The target is a response regulator from Aquimarina: MKGIIKCILLINEDRSHNFLNQYRLLKYCELGNIQKVASGVEALEYLKKVKQNPTLKPDLILLNTHMPSMNGVEFLTKFTALDIKIIRNIKIIMLADSKNKNESKKTLQHRHVIDVIQKPLTPDKVDDLFRKHFFIELGG

The starting antibody Fv, numbered sequentially along each chain, is: VH: QVQLKESGPGLVAPSQSLSITCTVSGFSLTDYVVNWIRQPPGKGLEWLGMIEFERNIRYNSALKSRLSITKDNSKSQVFLKMNSLQTDDTARYYCARPPEPGGRRFNFAYWGQGTLVTVSA VL: DIQMTQTTSSLSASLGDRVTISCRASHDVSFKLNWYQQKPDGTLKLLIYYSDFFQSGVPSRFSGSGSGTDYSLTISNLEQEDVATYFCQQNQRAPFTFGGGTKLEIK

The two are predicted to dock like this:
Amino acid sequence: MKGIIKCILLINEDRSHNFLNQYRLLKYCELGNIQKVASGVEALEYLKKVKQNPTLKPDLILLNTHMPSMNGVEFLTKFTALDIKIIRNIKIIMLADSKNKNESKKTLQHRHVIDVIQKPLTPDKVDDLFRKHFFIELGG
Amino acid sequence: QVQLKESGPGLVAPSQSLSITCTVSGFSLTDYVVNWIRQPPGKGLEWLGMIEFERNIRYNSALKSRLSITKDNSKSQVFLKMNSLQTDDTARYYCARPPEPGGRRFNFAYWGQGTLVTVSA
Amino acid sequence: DIQMTQTTSSLSASLGDRVTISCRASHDVSFKLNWYQQKPDGTLKLLIYYSDFFQSGVPSRFSGSGSGTDYSLTISNLEQEDVATYFCQQNQRAPFTFGGGTKLEIK
Repeated sequence: MKGIIKCILLINEDRSHNFLNQYRLLKYCELGNIQKVASGVEALEYLKKVKQNPTLKPDLILLNTHMPSMNGVEFLTKFTALDIKIIRNIKIIMLADSKNKNESKKTLQHRHVIDVIQKPLTPDKVDDLFRKHFFIELGG
Repeated sequence: QVQLKESGPGLVAPSQSLSITCTVSGFSLTDYVVNWIRQPPGKGLEWLGMIEFERNIRYNSALKSRLSITKDNSKSQVFLKMNSLQTDDTARYYCARPPEPGGRRFNFAYWGQGTLVTVSA
Repeated sequence: DIQMTQTTSSLSASLGDRVTISCRASHDVSFKLNWYQQKPDGTLKLLIYYSDFFQSGVPSRFSGSGSGTDYSLTISNLEQEDVATYFCQQNQRAPFTFGGGTKLEIK
């Protein structure tokens, strides 16, 4: 069976851009299951619902390292405090820009952070992350 | 104290199969990926593949048809098998672990001492 | 595949010298470039990860730099224990390839 994942959670505080490549992400998700939240706080609230409804559990979380209301580093701390049954095996990728490269690189020490990707998240970068971390290639 | 130790056959004839065991201590295979790397005598390093805590396996595509990586979590052992050996498969074979389970999982922080495998008639 | 090139295969220097070892990638590796030390007995150690971060326990006389496709390892105040072969490695894209190595010797 061709491997695709079941759910992506996007934490996107800026709805006008930076997730331009959601179309490419849809090709890697079963039934296009991309869940979007506007903040780290909303993401934590979403994740608490997974205990009662496991179909909501994301395989992948994408977030900016710098977010105005809850910084990505603060989110990671609070994420780690959630029930291990909720967060086990969730993979996190941080999206970085030029101003937060070093802060972003340090997040790789976090157990659930598997990569840091320089914005913008282009189609090629989407394909690369699924090939590298989920062992998935879209056929040619 | 994180330790990895490779154990292999030493000498193997061409066309036969290679089996190497990596025995680990100081950490659980359910928490960490293990990578395999080899080095032909006097040459550079070649990544062979990895096995993840959920038994997800990635191989170097150049060798994929001949490689098998498996593990036994309860015995703290990871196994490398390579079929159809040729003399240019002579190398020191290493297992390696990253510093953390996360994004540094292809950063090889802890290495075994390696085991030399010679493929010779 | 991303090819990693270390054009200098061996290098001789005196104790106390400053040496720089270069590594070039065929494609952008976006800081995902590591440096390893292999002692003459074959033991391997990660020195630098992600271009310029120190692995725990690495002496401060080692430093890394670079971006994109061009990276370097600098050893200041060279000591006898630094006799080794140094490899770069990219982890941007599988297969996670290594440079050919630069063997460092003391005169």

All structures and outcomes below are model predictions, untested by experiment.

## Step 1: light-chain S30E and F53I

Light-chain S30E and F53I together come out ahead of the starting design in the prediction and give the new reference. Where serine made no stable contact, the longer, acidic E30 in CDR-L1 forms a salt bridge with target K125, lies against target Q118 and hydrogen-bonds to its backbone. Light-chain I53 keeps target K105 but loses K106. The glutamate is the likelier contributor, although the edits are not separated.

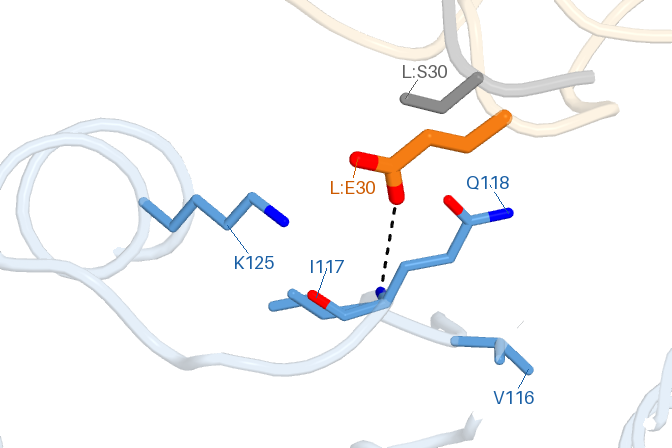
Light-chain S30E near target Q118 and K125, with the old side chain gray, the new one orange and target residues blue. Each close-up shows one of several predicted models, with close polar atoms joined by dashes; the description keeps to bonds found in a majority of the models.

## Step 2: heavy-chain F106L, light-chain Y50H

Heavy-chain F106L with light-chain Y50H scores below the reference and is dropped. Leucine loses the phenylalanine's contact with target K132. In an altered pose, histidine contacts target K105, L108 and Q109 but gives up K101 and S104. Both original rings may offer better surfaces for the lysines' hydrocarbon stems.

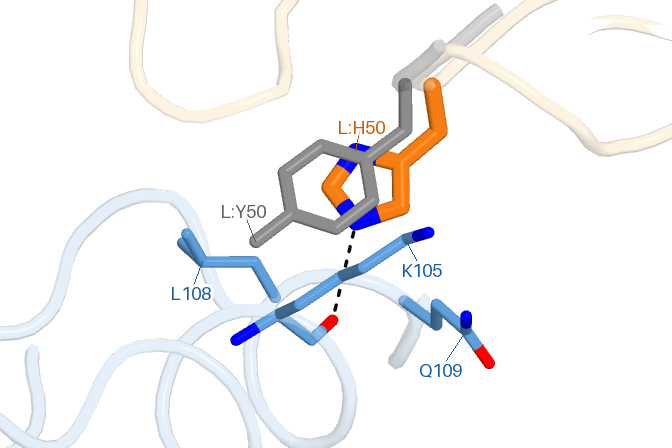
Light-chain Y50H with target K105, L108 and Q109, the old binder overlaid on the new pose.

## Step 3: heavy-chain P101L

Heavy-chain P101L, in CDR-H3, is predicted to strengthen binding and joins the reference. Proline only grazed target R111, and leucine only grazes Q109, so direct contacts explain little. Heavy-chain R105 now rests on target I114, suggesting that removing the rigid proline lets the loop settle differently.

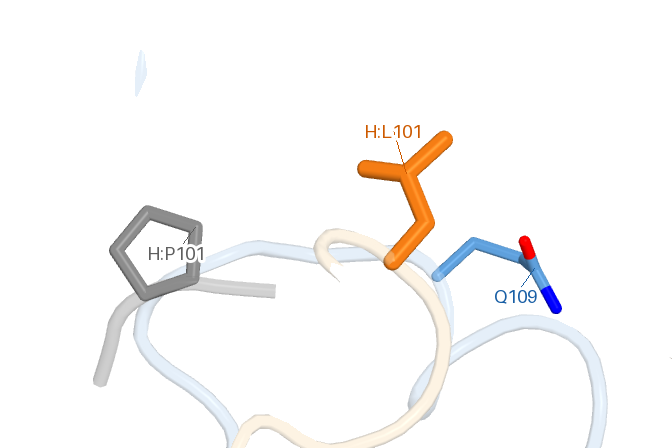
Heavy-chain P101L with target Q109, the old binder overlaid on the new pose.

## Step 4: heavy-chain G102L and R105E

Combining heavy-chain G102L and R105E is computed to be unfavorable, and neither is kept. Leucine trades glycine's backbone hydrogen bond to target L108 for contact with R111 and I114. Glutamate loses the arginine's hydrogen bonds to target H133 and its packing there and on I114. Either loss could be responsible.

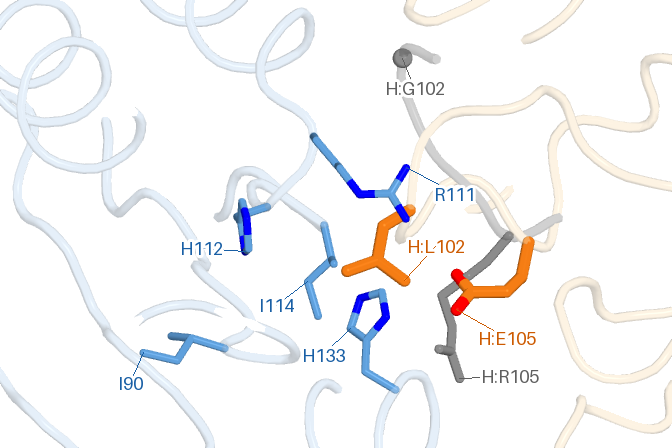
Heavy-chain G102L and R105E with target R111, I114 and H133, the old binder overlaid on the new pose.

## Step 5: heavy-chain E52R, light-chain Y50E

With heavy-chain E52R and light-chain Y50E, the design falls far behind the reference in the prediction. The complex cannot be modelled reliably, so the new contacts are unknown. Plausibly, glutamate cannot replace the tyrosine ring against target K101, K105 and L108, while arginine reverses a charge that paired with target K91 in the starting design.

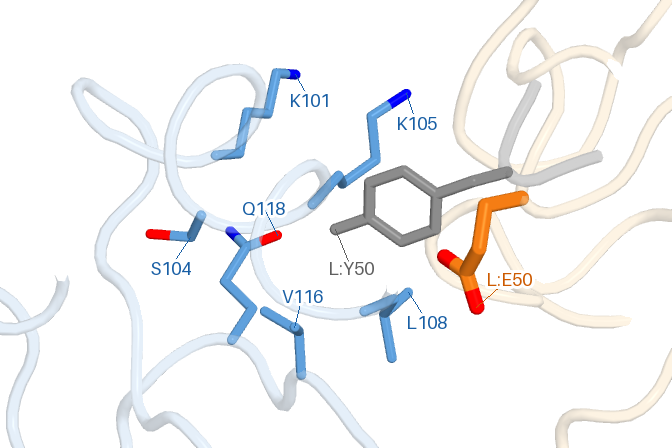
Light-chain Y50E with target K101, S104, K105 and L108.

## Step 6: heavy-chain L101I, light-chain R93N

Heavy-chain L101I plus light-chain R93N scores about level with the reference, which stays. Isoleucine sits more firmly against target Q109, but asparagine forfeits the salt bridge to target D128, and heavy-chain R105 loses a hydrogen bond to target H133. Gains and losses may cancel.

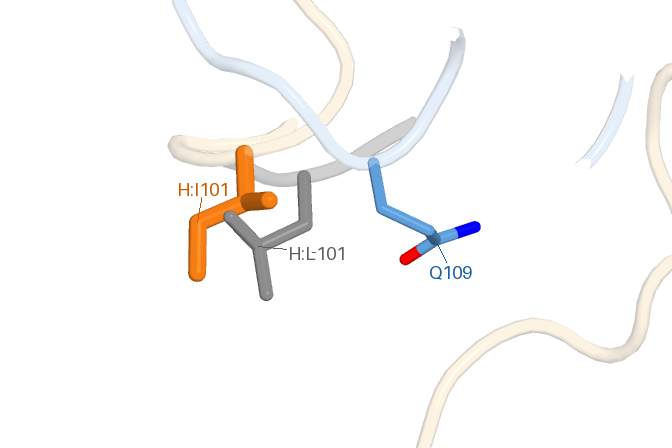
Heavy-chain L101I beside target Q109.

## Step 7: heavy-chain N56L and R58A

Heavy-chain N56L and R58A leave predicted binding essentially unchanged and are not adopted. Both CDR-H2 positions still touch target F135. Alanine loses the arginine's packing and hydrogen bond at target R131, perhaps offset by a salt bridge gained between heavy-chain E52 and target K91.

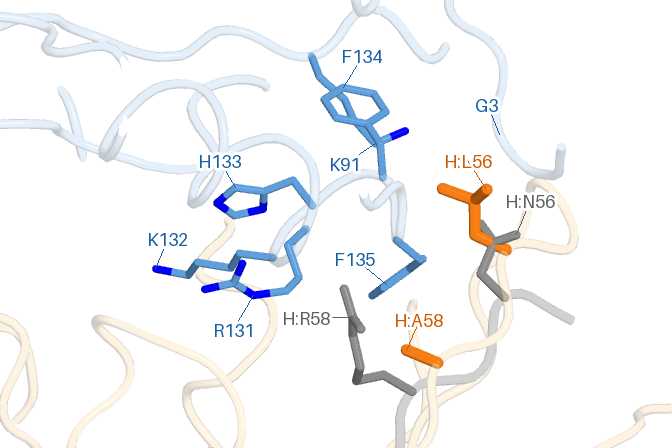
Heavy-chain N56L and R58A with target K91, R131 and F135.

## Step 8: heavy-chain R105T, light-chain Y50H

Heavy-chain R105T with light-chain Y50H is computed to be strongly unfavorable and is discarded. No dependable pose emerges to explain this. Threonine is probably too short to reproduce the arginine's bonds to target H133, and histidine offers less surface than tyrosine to the target helix spanning K101 to L108.

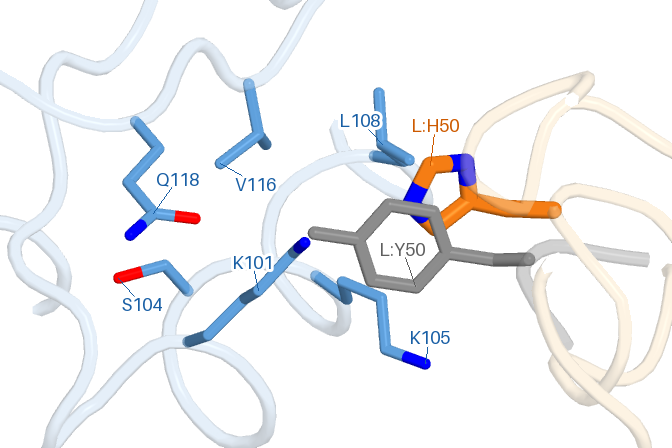
Light-chain Y50H with target K101, S104, K105 and L108.

## Step 9: light-chain E30S and Y50M

Light-chain E30S and Y50M are predicted to weaken binding, so the reference stands. Returning to serine removes the links to target Q118 and K125. Methionine still covers target K105 and L108 but not K101, which also loses its bonds to light-chain S51 and D52. Both edits plausibly contribute.

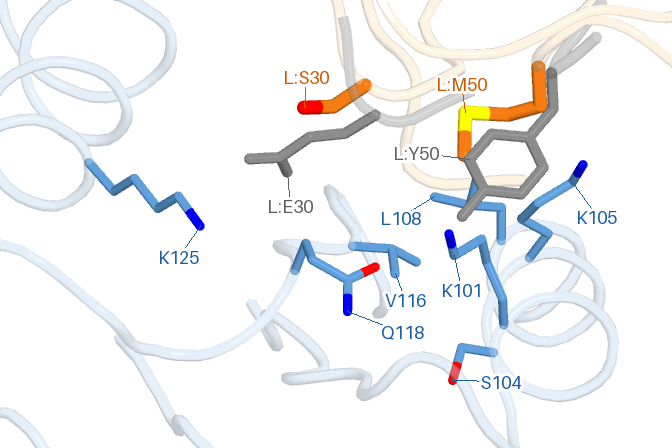
Light-chain E30S and Y50M with target K101, K105, L108, Q118 and K125.

## Step 10: heavy-chain N56I, light-chain S51R

Heavy-chain N56I and light-chain S51R score far below the reference. Arginine replaces serine's hydrogen bond to target K101 with a positive charge near target K105. The pose shifts, heavy-chain position 56 moves from target F135 to K2, and heavy-chain R58 releases target R131. Charge repulsion is a likely cause.

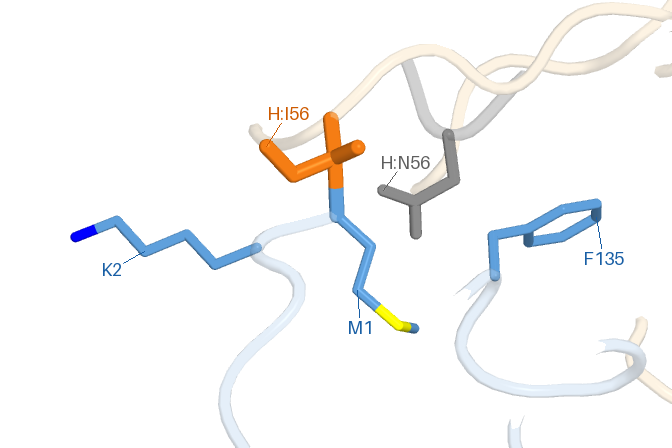
Heavy-chain N56I with target M1, K2 and F135.

## Step 11: heavy-chain F106K

On its own, heavy-chain F106K comes out behind in the prediction and is set aside. The lysine still lies against target K132, but neighboring heavy-chain R105 loses its contact with target I114 and one hydrogen bond to H133. A neutral ring may brace this loop better than a flexible cation.

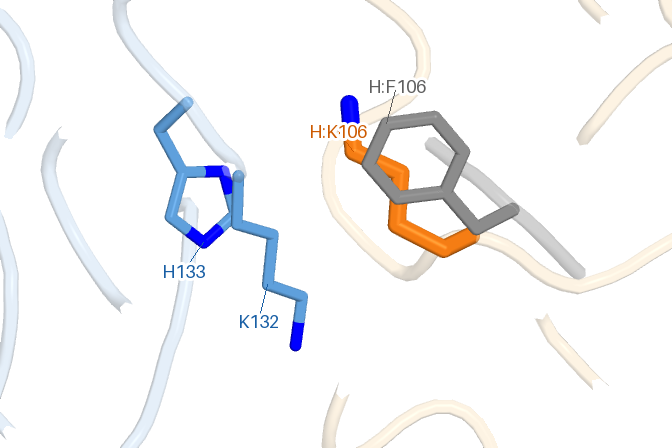
Heavy-chain F106K beside target K132 and H133.

## Step 12: heavy-chain F53D and N56I

The pairing of heavy-chain F53D and N56I is computed to be favorable and becomes the reference. Position 53 makes no lasting contact before or after, while position 56 exchanges target F135 for a hydrophobic contact with target I4. Heavy-chain E52 gains a salt bridge to target K91, and heavy-chain L101 settles against target Q109 and R111. N56I also appeared in step 10, so any benefit from it may depend on the accompanying edit.

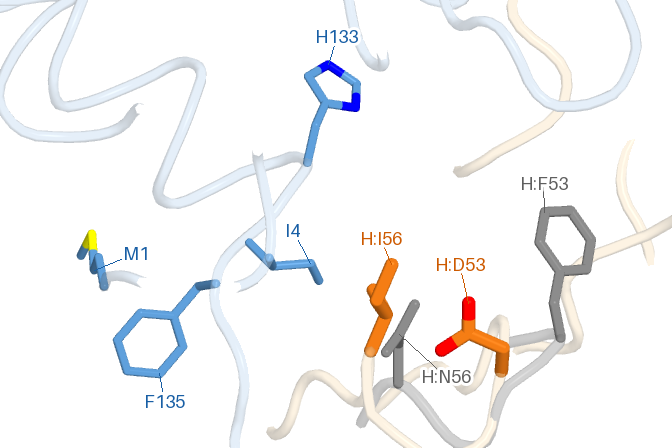
Heavy-chain F53D and N56I with target M1, I4, H133 and F135.

## Step 13: heavy-chain E52Q, light-chain S51Y

Heavy-chain E52Q and light-chain S51Y are predicted to weaken binding greatly and are not retained. Neutral glutamine loses the salt bridge to target K91. Tyrosine loses serine's hydrogen bond to target K101 and only brushes K101 and K105, suggesting that it is too bulky here.

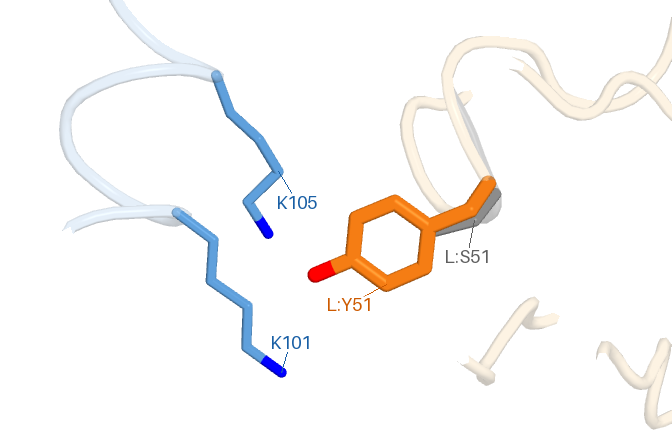
Light-chain S51Y beside target K101 and K105.

## Step 14: heavy-chain Y59F

Heavy-chain Y59F makes little difference to the prediction, and tyrosine stays. Phenylalanine keeps the contact with target E137 and adds L138 and G139. Apparently neither the hydroxyl nor the extra contact with the target's tail matters much.

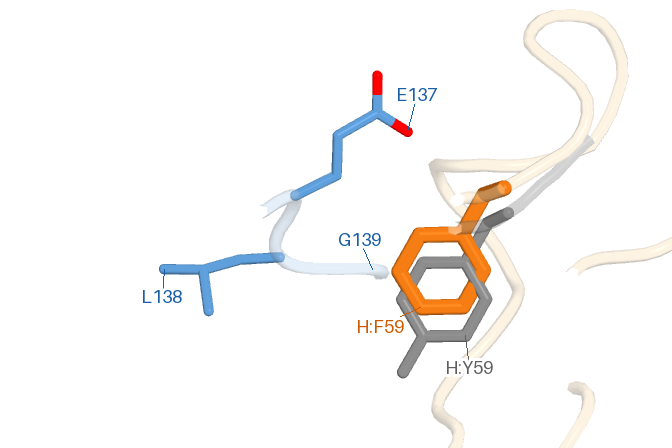
Heavy-chain Y59F with target E137, L138 and G139.

## Step 15: heavy-chain R105Y, light-chain F31R

Heavy-chain R105Y with light-chain F31R scores far below the reference. In a shifted pose, tyrosine hydrogen-bonds to target K91 but abandons I114 and H133. Light-chain R31 puts a like charge beside target K101, where phenylalanine had packed, and light-chain Y50 and S51 also lose that lysine. These losses seem to outweigh any relief of repulsion at target K91.

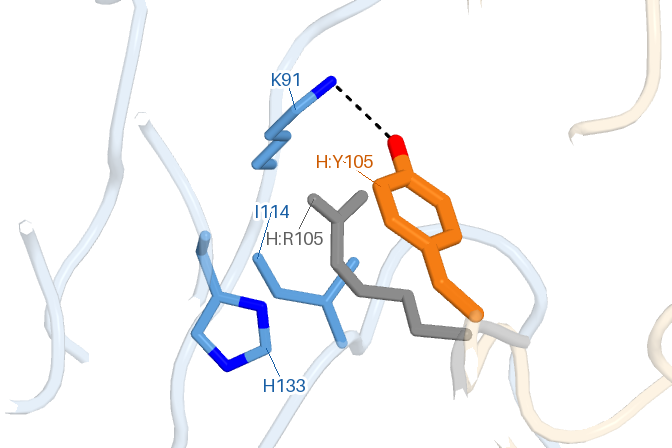
Heavy-chain R105Y with target K91, I114 and H133.

## Final design and target preferences

The best design, from step 12, comes out far ahead of the start in the prediction. It carries light-chain S30E and F53I and heavy-chain F53D, N56I and P101L: VH: QVQLKESGPGLVAPSQSLSITCTVSGFSLTDYVVNWIRQPPGKGLEWLGMIEDERIIRYNSALKSRLSITKDNSKSQVFLKMNSLQTDDTARYYCARPPELGGRRFNFAYWGQGTLVTVSA VL: DIQMTQTTSSLSASLGDRVTISCRASHDVEFKLNWYQQKPDGTLKLLIYYSDIFQSGVPSRFSGSGSGTDYSLTISNLEQEDVATYFCQQNQRAPFTFGGGTKLEIK

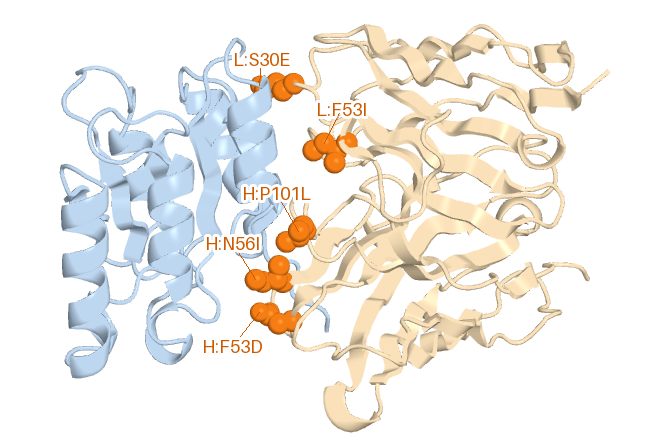
The final complex, with the target pale blue, the binder pale orange and side chains that differ from the start as orange spheres.

The predictions favor acidic partners for this target's lysines: light-chain E30 for K125, light-chain D52 for K101 and K105, and heavy-chain E52 for K91. They also favor aromatic rings at light-chain Y50, along the target's K101 to L108 helix, and at heavy-chain F106, against target K132. The preferred interface keeps a small polar light-chain S51, heavy-chain R105 bonded to target H133, and aliphatic side chains at heavy-chain positions 56 and 101.

The predictions disfavor new positive charges near the target's lysines, bulk at light-chain position 51, and the replacements tried for light-chain Y50 and heavy-chain R105. Most of these preferences are inferred from paired edits; only leucine over proline at heavy-chain 101 and phenylalanine over lysine at heavy-chain 106 rest on single ones.